Antibody Fv variants against an actinomycete GNAT family N-acetyltransferase

The target was a GNAT family N-acetyltransferase from Actinomycetes, possibly a single domain of the protein, with this sequence: MEEQIWRLRRGGEVIGEIRVDSGDFPWLSGRFAARAGYAAVEPLFAEELALLEVIESGEEIDHDAWEAAYARIADEMELVAPDGRPVAGFLLHISGPDAWFRWSDVPSTEG

Its site spanned an acidic stretch of helices and loop together with the neighboring strands. The binder was an antibody Fv, which started as: VH: QITLKESGPTLVKPTQTLTLTCTVSGFDPLASGDHWIRQPPGKALEWLGVISFRDKIKYNAAFMSRLTITKDNSKNQVVLTMNNMDPVDTATYYCARMELEGPFNMYWGQGTLVTVSS VL: DIQMTQSPSSLSASVGDRVTITCKASQDIGYKLAWYQQKPGKAPKLLIYDGDKRHTGVPDRFSGSGYGTDFTFTISSLQPEDIATYFCQQRKRVPLTFGQGTKLEIK

The two are predicted to dock like this:
């Protein structure tokens, strides 16, 4: 697999890097390396995943709560492709050293 | 754009095990899970279970002792196995994918009628 | 489990009539209710989601309302192509459960 480094950026600062090592269309997956600025936003990624896990459990299917939580990530951050271009829309999950994401040239209506 | 299609036997004898395969094709955004739902002739739809995008499985308690849902990512397939079939299990079986985004639509397969009789 | 009780079970109406169908949930489901149209031998087709929102491409004559436990589906002016069975689905929690359906016929 050709090595690809994607970057998570907030307010112009790169706060993390994703070394992509696998894909399962439409998803790309890889190792996440946090930088100093990541700690401030880590709770946002933890919150959206916790809500997604509740949805998957079937105990309370609240897509609006998840969308609201994810909107905070989408509004505050950019996902930058290896060529340096920020993508128009993305869905990114980060859990510890792991990240998986999908992206588009068209902004997501939900995020 | 997304297409789901159920395949498997259309006639099963009482006590036999039913195996149905749902093949998913086409481009699709993130979905919350793949569901199996059935409809006995002239009756309401009955939800059987779901396997989530992260492989979490939930079954309807009324059927859970007889159900197994598995996934084969290499073939983009979701498989329903239902043991000990009985004539009351005669139904059209659907697979469906529920969106996580947008209108939260459930995309349904065309359905396959499974008849259970001697 | 959340039970969905739908009424009436069948309905006969003329072209141009206003048709109303109701669903009652056994527990508070907020707005997490969908309405489907199903024609014989076909998979269900989504008409209304989140209680009152029309899915893309659904004609304006179809509408929904309600919140919590009591929900209403309306066809403002019945058309010949609207002959079908209509049912609700709660999407609050698994098991996902469905109303028993309303068979709609044209007089």
């Amino acid at each position: 697999m050709e090595e690809q480094i994607w970057r998570l950026r907030r307010g112009g600062e790169v706060i993390g890097e994703i070394r992509v090592d696998s894909g399962d269309f439409p998803w790309l997956s890889g190792r996440f390396a946090a930088r100093a600025g990541y700690a401030a936003v880590e709770p946002l990624f933890a919150e959206e995943l916790a809500l997604l896990e509740v949805i998957e459990s079937g105990e309370e299917i609240d897509h609006d709560a998840w969308e609201a939580a994810y909107a905070r990530i989408a509004d505050e951050m950019e996902l930058v492709a290896p060529d340096g271009r920020p993508v128009a829309g993305f869905l990114l999950h980060i859990s510890g050293p792991d990240a998986w994401f999908r992206w588009s040239d068209v902004p997501s209506t939900e995020g | 754009q997304i297409t789901l299609k159920e395949s498997g036997p259309t006639l099963v004898k009482p006590t036999q095990t039913l195996t149905l395969t749902c093949t998913v094709s086409g481009f699709d955004p993130l979905a919350s899970g793949d569901h199996w739902i059935r409809q006995p002739p002239g009756k309401a739809l009955e939800w059987l279970g779901v396997i989530s995008f992260r492989d979490k499985i939930k079954y309807n308690a009324a059927f859970m002792s007889r159900l197994t849902i598995t996934k084969d990512n290499s073939k983009n397939q979701v498989v329903l196995t239902m043991n000990n079939m009985d004539p009351v299990d005669t139904a059209t079986y659907y697979c469906a994918r529920m969106e996580l985004e947008g209108p939260f639509n459930m995309y349904w397969g065309q359905g396959t009628l499974v008849t259970v009789s001697s | 489990d959340i039970q969905m009780t739908q009424s009436p079970s069948s309905l006969s109406a003329s072209v141009g009539d206003r048709v109303t169908i109701t669903c009652k949930a056994s527990q508070d489901i907020g707005y997490k209710l969908a309405w489907y149209q199903q024609k014989p031998g076909k998979a269900p087709k989504l008409l209304i989601y989140d209680g009152d929102k029309r899915h893309t491409g659904v004609p304006d004559r179809f509408s929904g309302s309600g919140y919590g436990t009591d929900f209403t589906f309306t066809i403002s002016s019945l058309q010949p192509e609207d002959i079908a069975t209509y049912f609700c689905q709660q999407r609050k929690r698994v098991p996902l459960t469905f109303g028993q359906g309303t068979k709609l016929e044209i007089k």

Residues are numbered sequentially along each chain, not by an antibody scheme. Every structure and outcome described here came from calculation, and none from experiment. The starting design, which had no reliably predicted position on the target, was the first running best.

Heavy-chain F27W+L100T with light-chain R93I was disfavored by the calculation. The mutations enlarged an aromatic ring in CDR-H1, put a small polar side chain in CDR-H3 and removed a positive charge from CDR-L3. Neither this variant nor the start could be placed with confidence, so contacts could not explain the result.

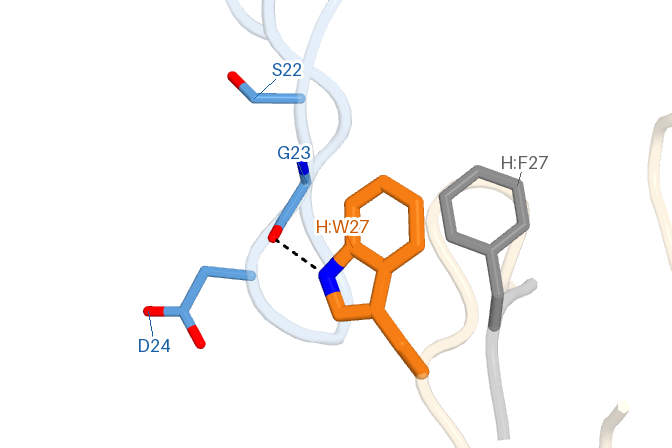
Heavy-chain F27W is shown near target S22, G23 and D24, with the old side chain overlaid in gray, the new one in orange and target residues in blue. Throughout, dashed lines are the polar contacts of just the one model drawn; the text follows the consensus of the predictions, so the two can differ.

The calculation disfavored light-chain K92D. Turning a positive CDR-L3 side chain into a negative one may have been a poor match for so acidic a target, but there was no dependable model of the complex to support that inference.

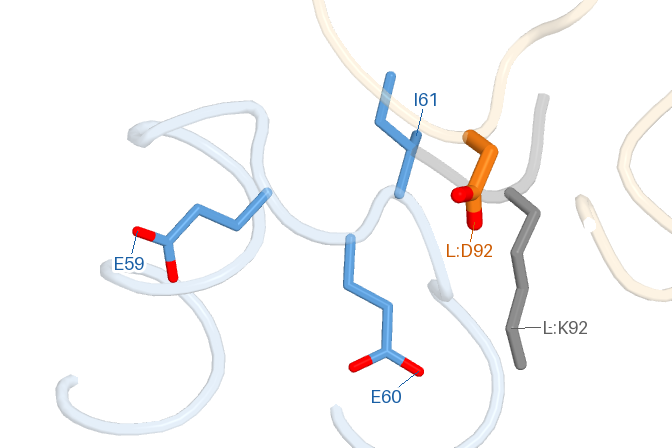
Light-chain K92D is shown with target E59, E60 and I61.

Heavy-chain S32T+S52K with light-chain Y31F was disfavored relative to the start. It added a methyl group in CDR-H1 and a long, charged side chain in CDR-H2, and took a hydroxyl from CDR-L1. The placement remained uncertain, and no single mutation could be blamed.

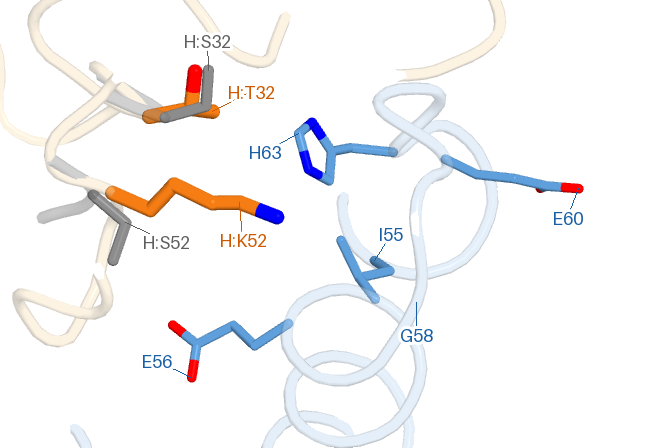
Heavy-chain S32T+S52K is shown with target I55, E56, G58, E60 and H63.

Heavy-chain S32Y was favored by the calculation and became the running best. The Fv now had a credible position, with heavy-chain L30 against the target's strands, heavy-chain R54 paired with target E56, and the light chain beside the acidic loop. The new CDR-H1 tyrosine itself only grazed target R102, so its direct contact hardly explained the gain. Its ring may instead have helped shape the binder's loops in a way that the small serine could not.

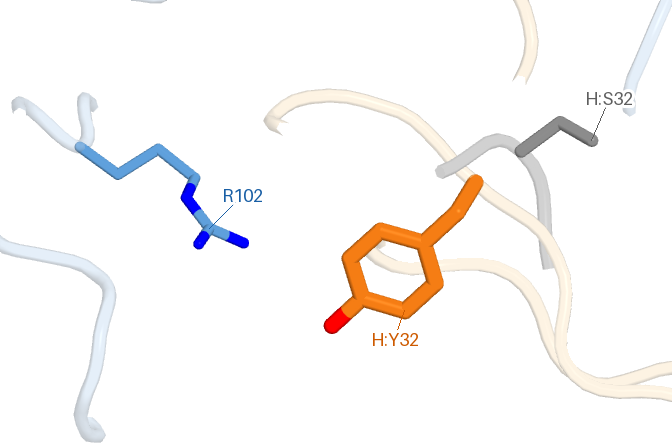
Heavy-chain S32Y is shown with target R102.

Heavy-chain F104Y was neither favored nor disfavored, and it was not kept. The CDR-H3 phenylalanine had rested against target I61 and H63. Tyrosine, with its added hydroxyl, lay against target H63 and D64 and hydrogen-bonded to D64 and E67. Heavy-chain M98 also gained contact with target H63, and heavy-chain E101 with target W66. However, light-chain K32 lost its salt bridge to target D62 and its hydrogen bonds to target H63 and the I61 backbone. The gains and losses appeared to cancel.

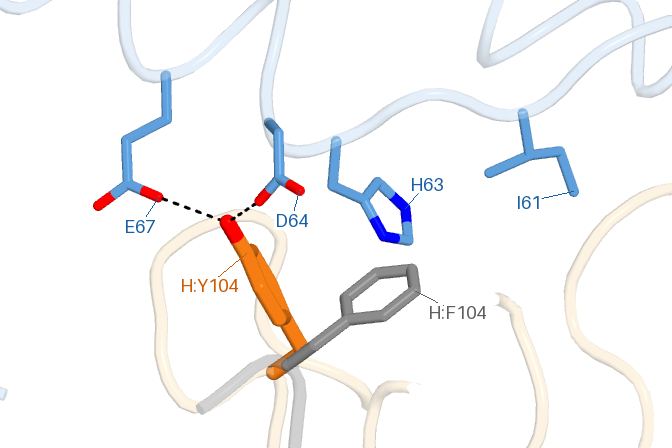
Heavy-chain F104Y is shown among target I61, H63, D64 and E67.

Heavy-chain L30T was strongly disfavored. In the running best, this CDR-H1 leucine nestled against target F90, L91 and R102, strand residues that offer a ring and stretches of hydrocarbon. With the shorter, more polar threonine, the complex could no longer be modelled reliably, suggesting that the leucine served as a hydrophobic anchor.

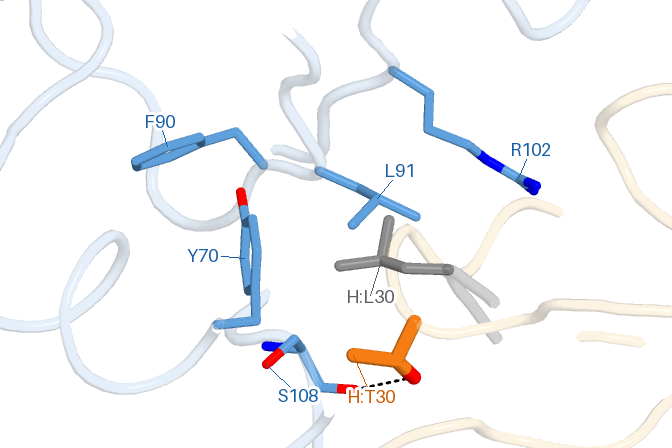
Heavy-chain L30T is shown with target Y70, F90, L91, R102 and S108.

Heavy-chain L30I was also heavily disfavored by the calculation. The leucine's fit against target F90, L91 and R102 again gave way to an uncertain placement. Isoleucine matches leucine in size and is similarly nonpolar, so hydrophobicity alone seemed insufficient. Like threonine, it branches next to the backbone, whereas leucine branches one carbon farther out, and that difference in shape probably mattered.

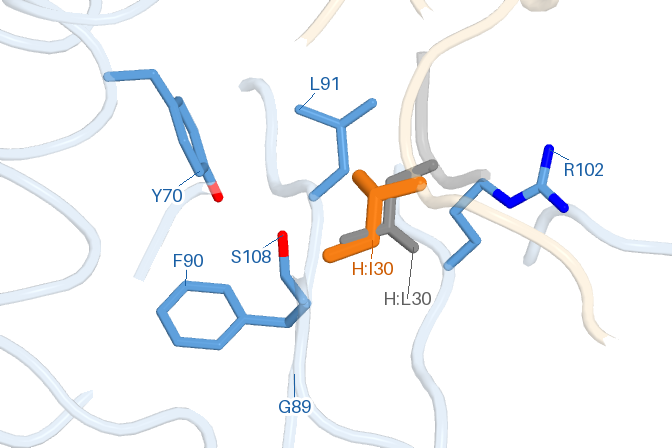
Heavy-chain L30I is shown with target residues including G89, F90, L91 and R102.

The calculation was indifferent to heavy-chain Y32H, and tyrosine stayed. Histidine made the same glancing contact with target R102, while a hydrogen bond from heavy-chain framework residue N73 to the target F25 backbone disappeared at no evident cost. As both rings did better than serine, ring bulk may have counted for more here than the tyrosine hydroxyl.

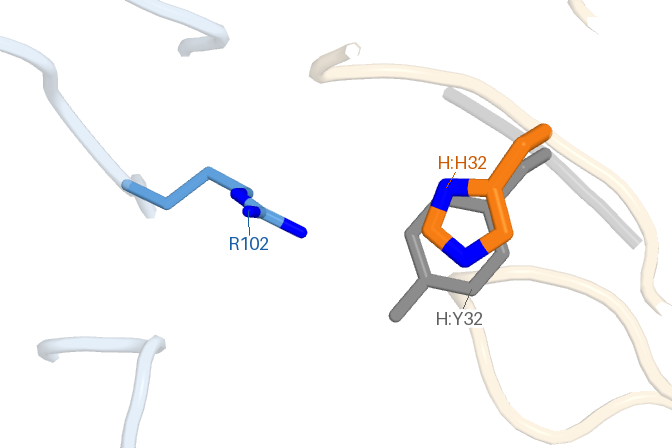
Heavy-chain Y32H is shown beside target R102.

Heavy-chain D28L was disfavored. The CDR-H1 aspartate had formed a salt bridge with target R102, whereas leucine held that arginine only through a backbone hydrogen bond. Heavy-chain L30 also came away from target F90, L91 and R102. New contacts from heavy-chain F53 to target H93 and from heavy-chain E101 to target W66 did not compensate. The charge pair plausibly helped keep the nearby leucine seated.

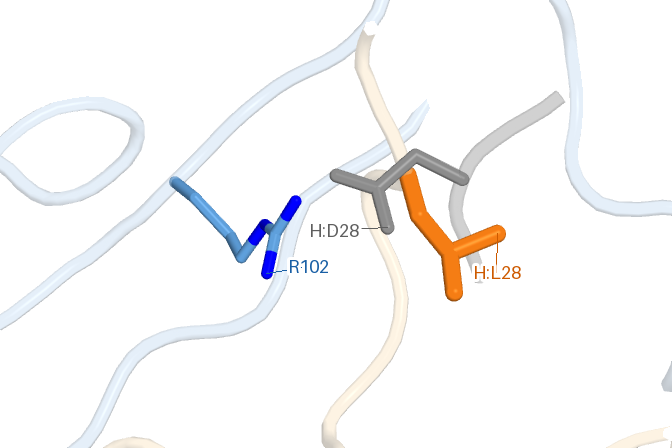
Heavy-chain D28L is shown with target R102.

Light-chain R91M came out about level with the running best and was not carried forward. Arginine and methionine alike only brushed target I61 from this CDR-L3 position. Elsewhere, heavy-chain L30 reached target G89, and heavy-chain L100 replaced heavy-chain F104 against target H63. Light-chain K32 settled against target D62 but lost its hydrogen bonds to target H63 and the I61 backbone. Contacts were redistributed with no apparent net benefit.

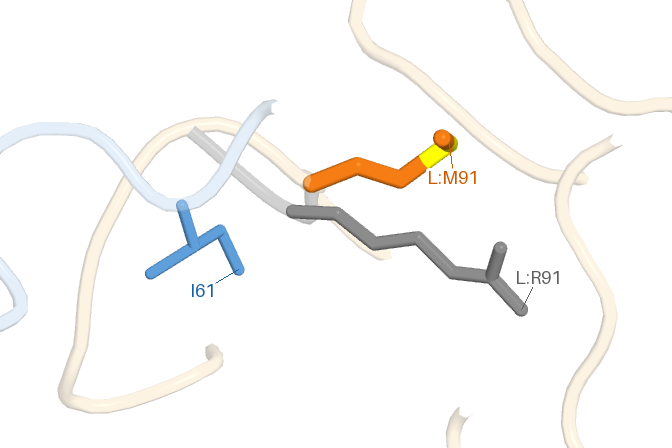
Light-chain R91M is shown near target I61.

The calculation strongly disfavored heavy-chain P29L. The proline had made only marginal contact with target R102, yet the leucine variant had no trustworthy placement. Proline restricts the backbone, and this one sat between heavy-chain D28 and L30, so it may have held both neighbors in position for the target's strands.

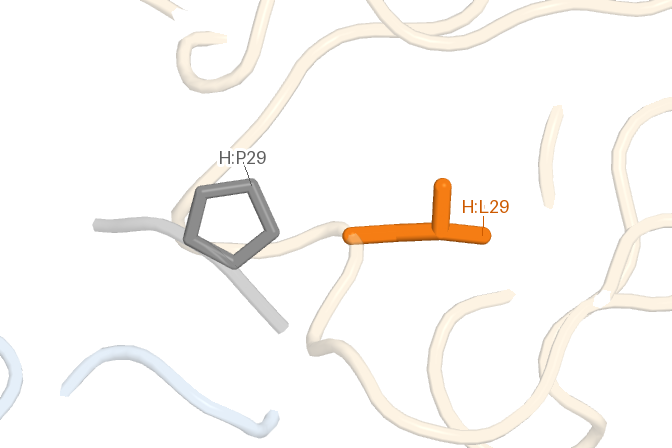
Heavy-chain P29L is shown overlaid on the earlier pose, with no target residue near enough to draw.

Heavy-chain P29E+K56F with light-chain K92N was disfavored. Beforehand, heavy-chain K56 had lain against target E56, while light-chain K92 had touched target E60 and shared a backbone hydrogen bond with target I61. The variant could not be positioned with confidence. Removing lysines beside acidic residues and replacing the CDR-H1 proline were both plausible causes, but their effects could not be separated.

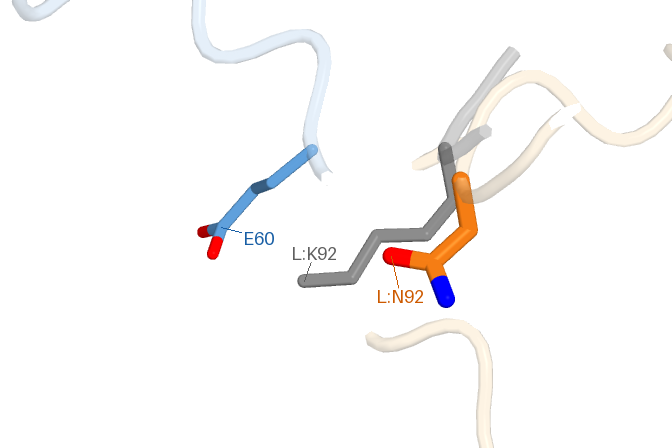
Light-chain K92N is shown overlaid on the earlier pose near target E60.

Heavy-chain R54G+L100I+E101Y was favored by the calculation and became the running best. In CDR-H3, heavy-chain E101 had lain against the like-charged target E67, whereas tyrosine spread along the target helix over W66, E67, Y70 and A71. Heavy-chain I100 kept the leucine's contact with target W66 and added H63. In CDR-H2, glycine gave up the arginine's salt bridge to target E56 and its contacts with target L52 and H93.

The Fv also shifted. Heavy-chain L30 exchanged target L91 for G89 and W103, heavy-chain F53 reached target W66, and heavy-chain S52 and K58 lost contact with target E56 and S57, respectively. Better coverage of the helix's aromatic face and relief of charge repulsion may have outweighed the losses, although this variant isolated none of its mutations.

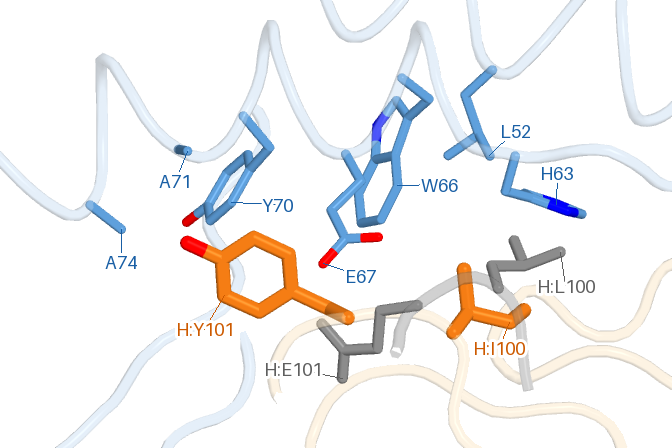
Heavy-chain L100I+E101Y is shown with target residues including H63, W66, E67, Y70 and A71.

Heavy-chain Y101M made little difference to the calculation, so tyrosine was retained. Methionine still covered target W66 and Y70 but let go of E67 and A71. This suggested that a sizable uncharged side chain against the target's aromatic rings was enough, even without a ring of its own.

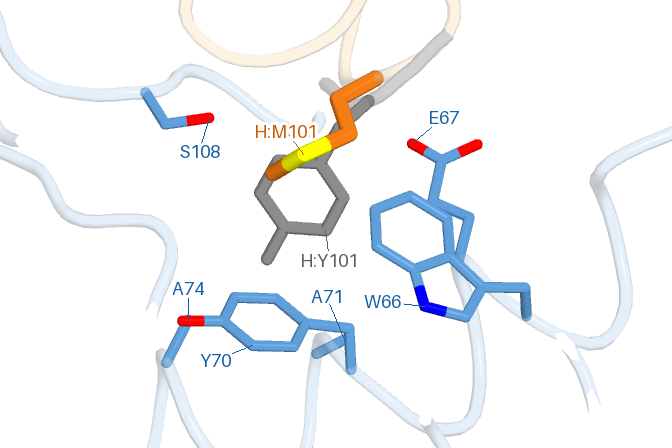
Heavy-chain Y101M is shown with target residues including W66, E67, Y70 and A71.

Heavy-chain L30P+G54D+I100R was disfavored by a wide margin, and no reliable complex was predicted. Proline replaced the leucine that had met target G89, F90, R102 and W103. Aspartate put a negative charge where glycine had skimmed target E56, and arginine put a positive one where isoleucine had met target H63 and W66. Any of these could have contributed.

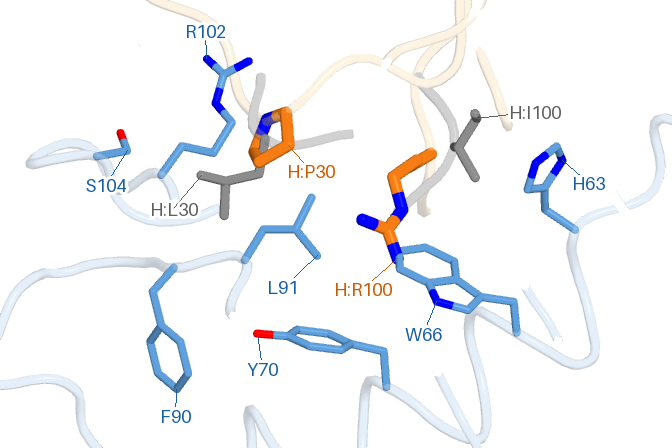
Heavy-chain L30P+I100R is shown overlaid on the earlier pose, with target residues including H63, W66, F90, L91 and R102.

The calculation sharply disfavored heavy-chain L30E. The leucine's contacts with target G89, F90, R102 and W103 gave way to an uncertain placement. Although glutamate could in principle pair with target R102, this patch seemed to need the nonpolar surface and shape of leucine.

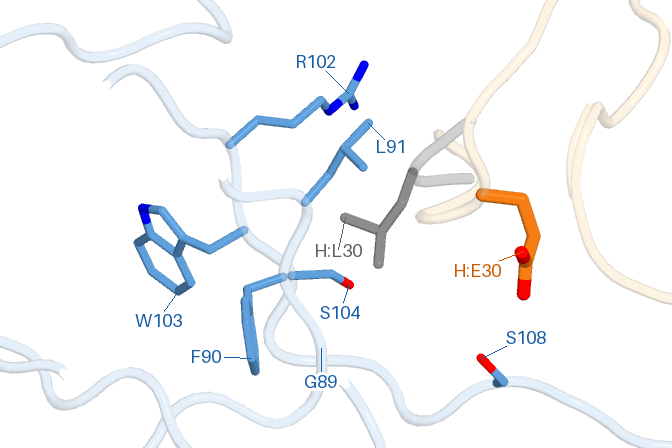
Heavy-chain L30E is shown overlaid on the earlier pose, with target residues including G89, F90, R102 and W103.

Heavy-chain G54R was favored by the calculation and was kept. Where glycine had scarcely reached target E56, the restored arginine formed a salt bridge with it, lay along target L52 and hydrogen-bonded to target H93. Light-chain K92 also gained contact with target D62. Arginine's hydrocarbon stem and charged, hydrogen-donating tip appeared well matched to this mixed surface. The earlier triple mutation had therefore probably been favored in spite of heavy-chain R54G.

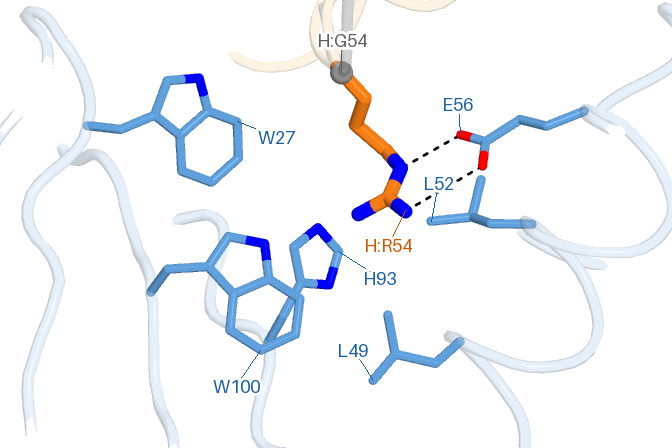
Heavy-chain G54R is shown with target W27, L49, L52, E56, H93 and W100.

This variant was the best overall. It differed from the start by heavy-chain S32Y+L100I+E101Y, was strongly favored over it and had a confidently predicted interface. Its sequence was: VH: QITLKESGPTLVKPTQTLTLTCTVSGFDPLAYGDHWIRQPPGKALEWLGVISFRDKIKYNAAFMSRLTITKDNSKNQVVLTMNNMDPVDTATYYCARMEIYGPFNMYWGQGTLVTVSS VL: DIQMTQSPSSLSASVGDRVTITCKASQDIGYKLAWYQQKPGKAPKLLIYDGDKRHTGVPDRFSGSGYGTDFTFTISSLQPEDIATYFCQQRKRVPLTFGQGTKLEIK

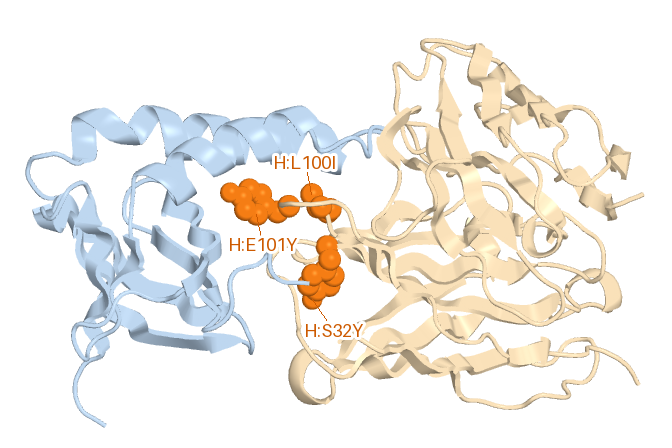
The whole final complex is shown with the target in pale blue, the binder in pale orange and the side chains that differ from the start as orange spheres.

Against the target's strands, the predictions favored leucine at heavy-chain position 30, fitted to target G89, F90, L91, R102 and W103. Around it they favored heavy-chain D28 to pair with target R102, proline at heavy-chain 29, and a ring such as tyrosine or histidine at heavy-chain 32. On the helix bearing target W66 and Y70, they favored uncharged bulk, supplied by heavy-chain I100 together with Y101 or M101. At heavy-chain 54 they favored arginine, spanning target L52, E56 and H93.

In the best model, the light chain met the acidic loop and the start of the next helix with lysines: light-chain K32 paired with target D62 and D64, and light-chain K92 with target E60 and D62. Light-chain V94 and L96 gave nonpolar cover to target I61. The predictions argued against beta-branched or acidic replacements for heavy-chain L30, against losing the proline or salt bridge beside it, and against trimming heavy-chain R54 to glycine. More tentatively, they argued against turning acidic side chains toward the target's acidic surface.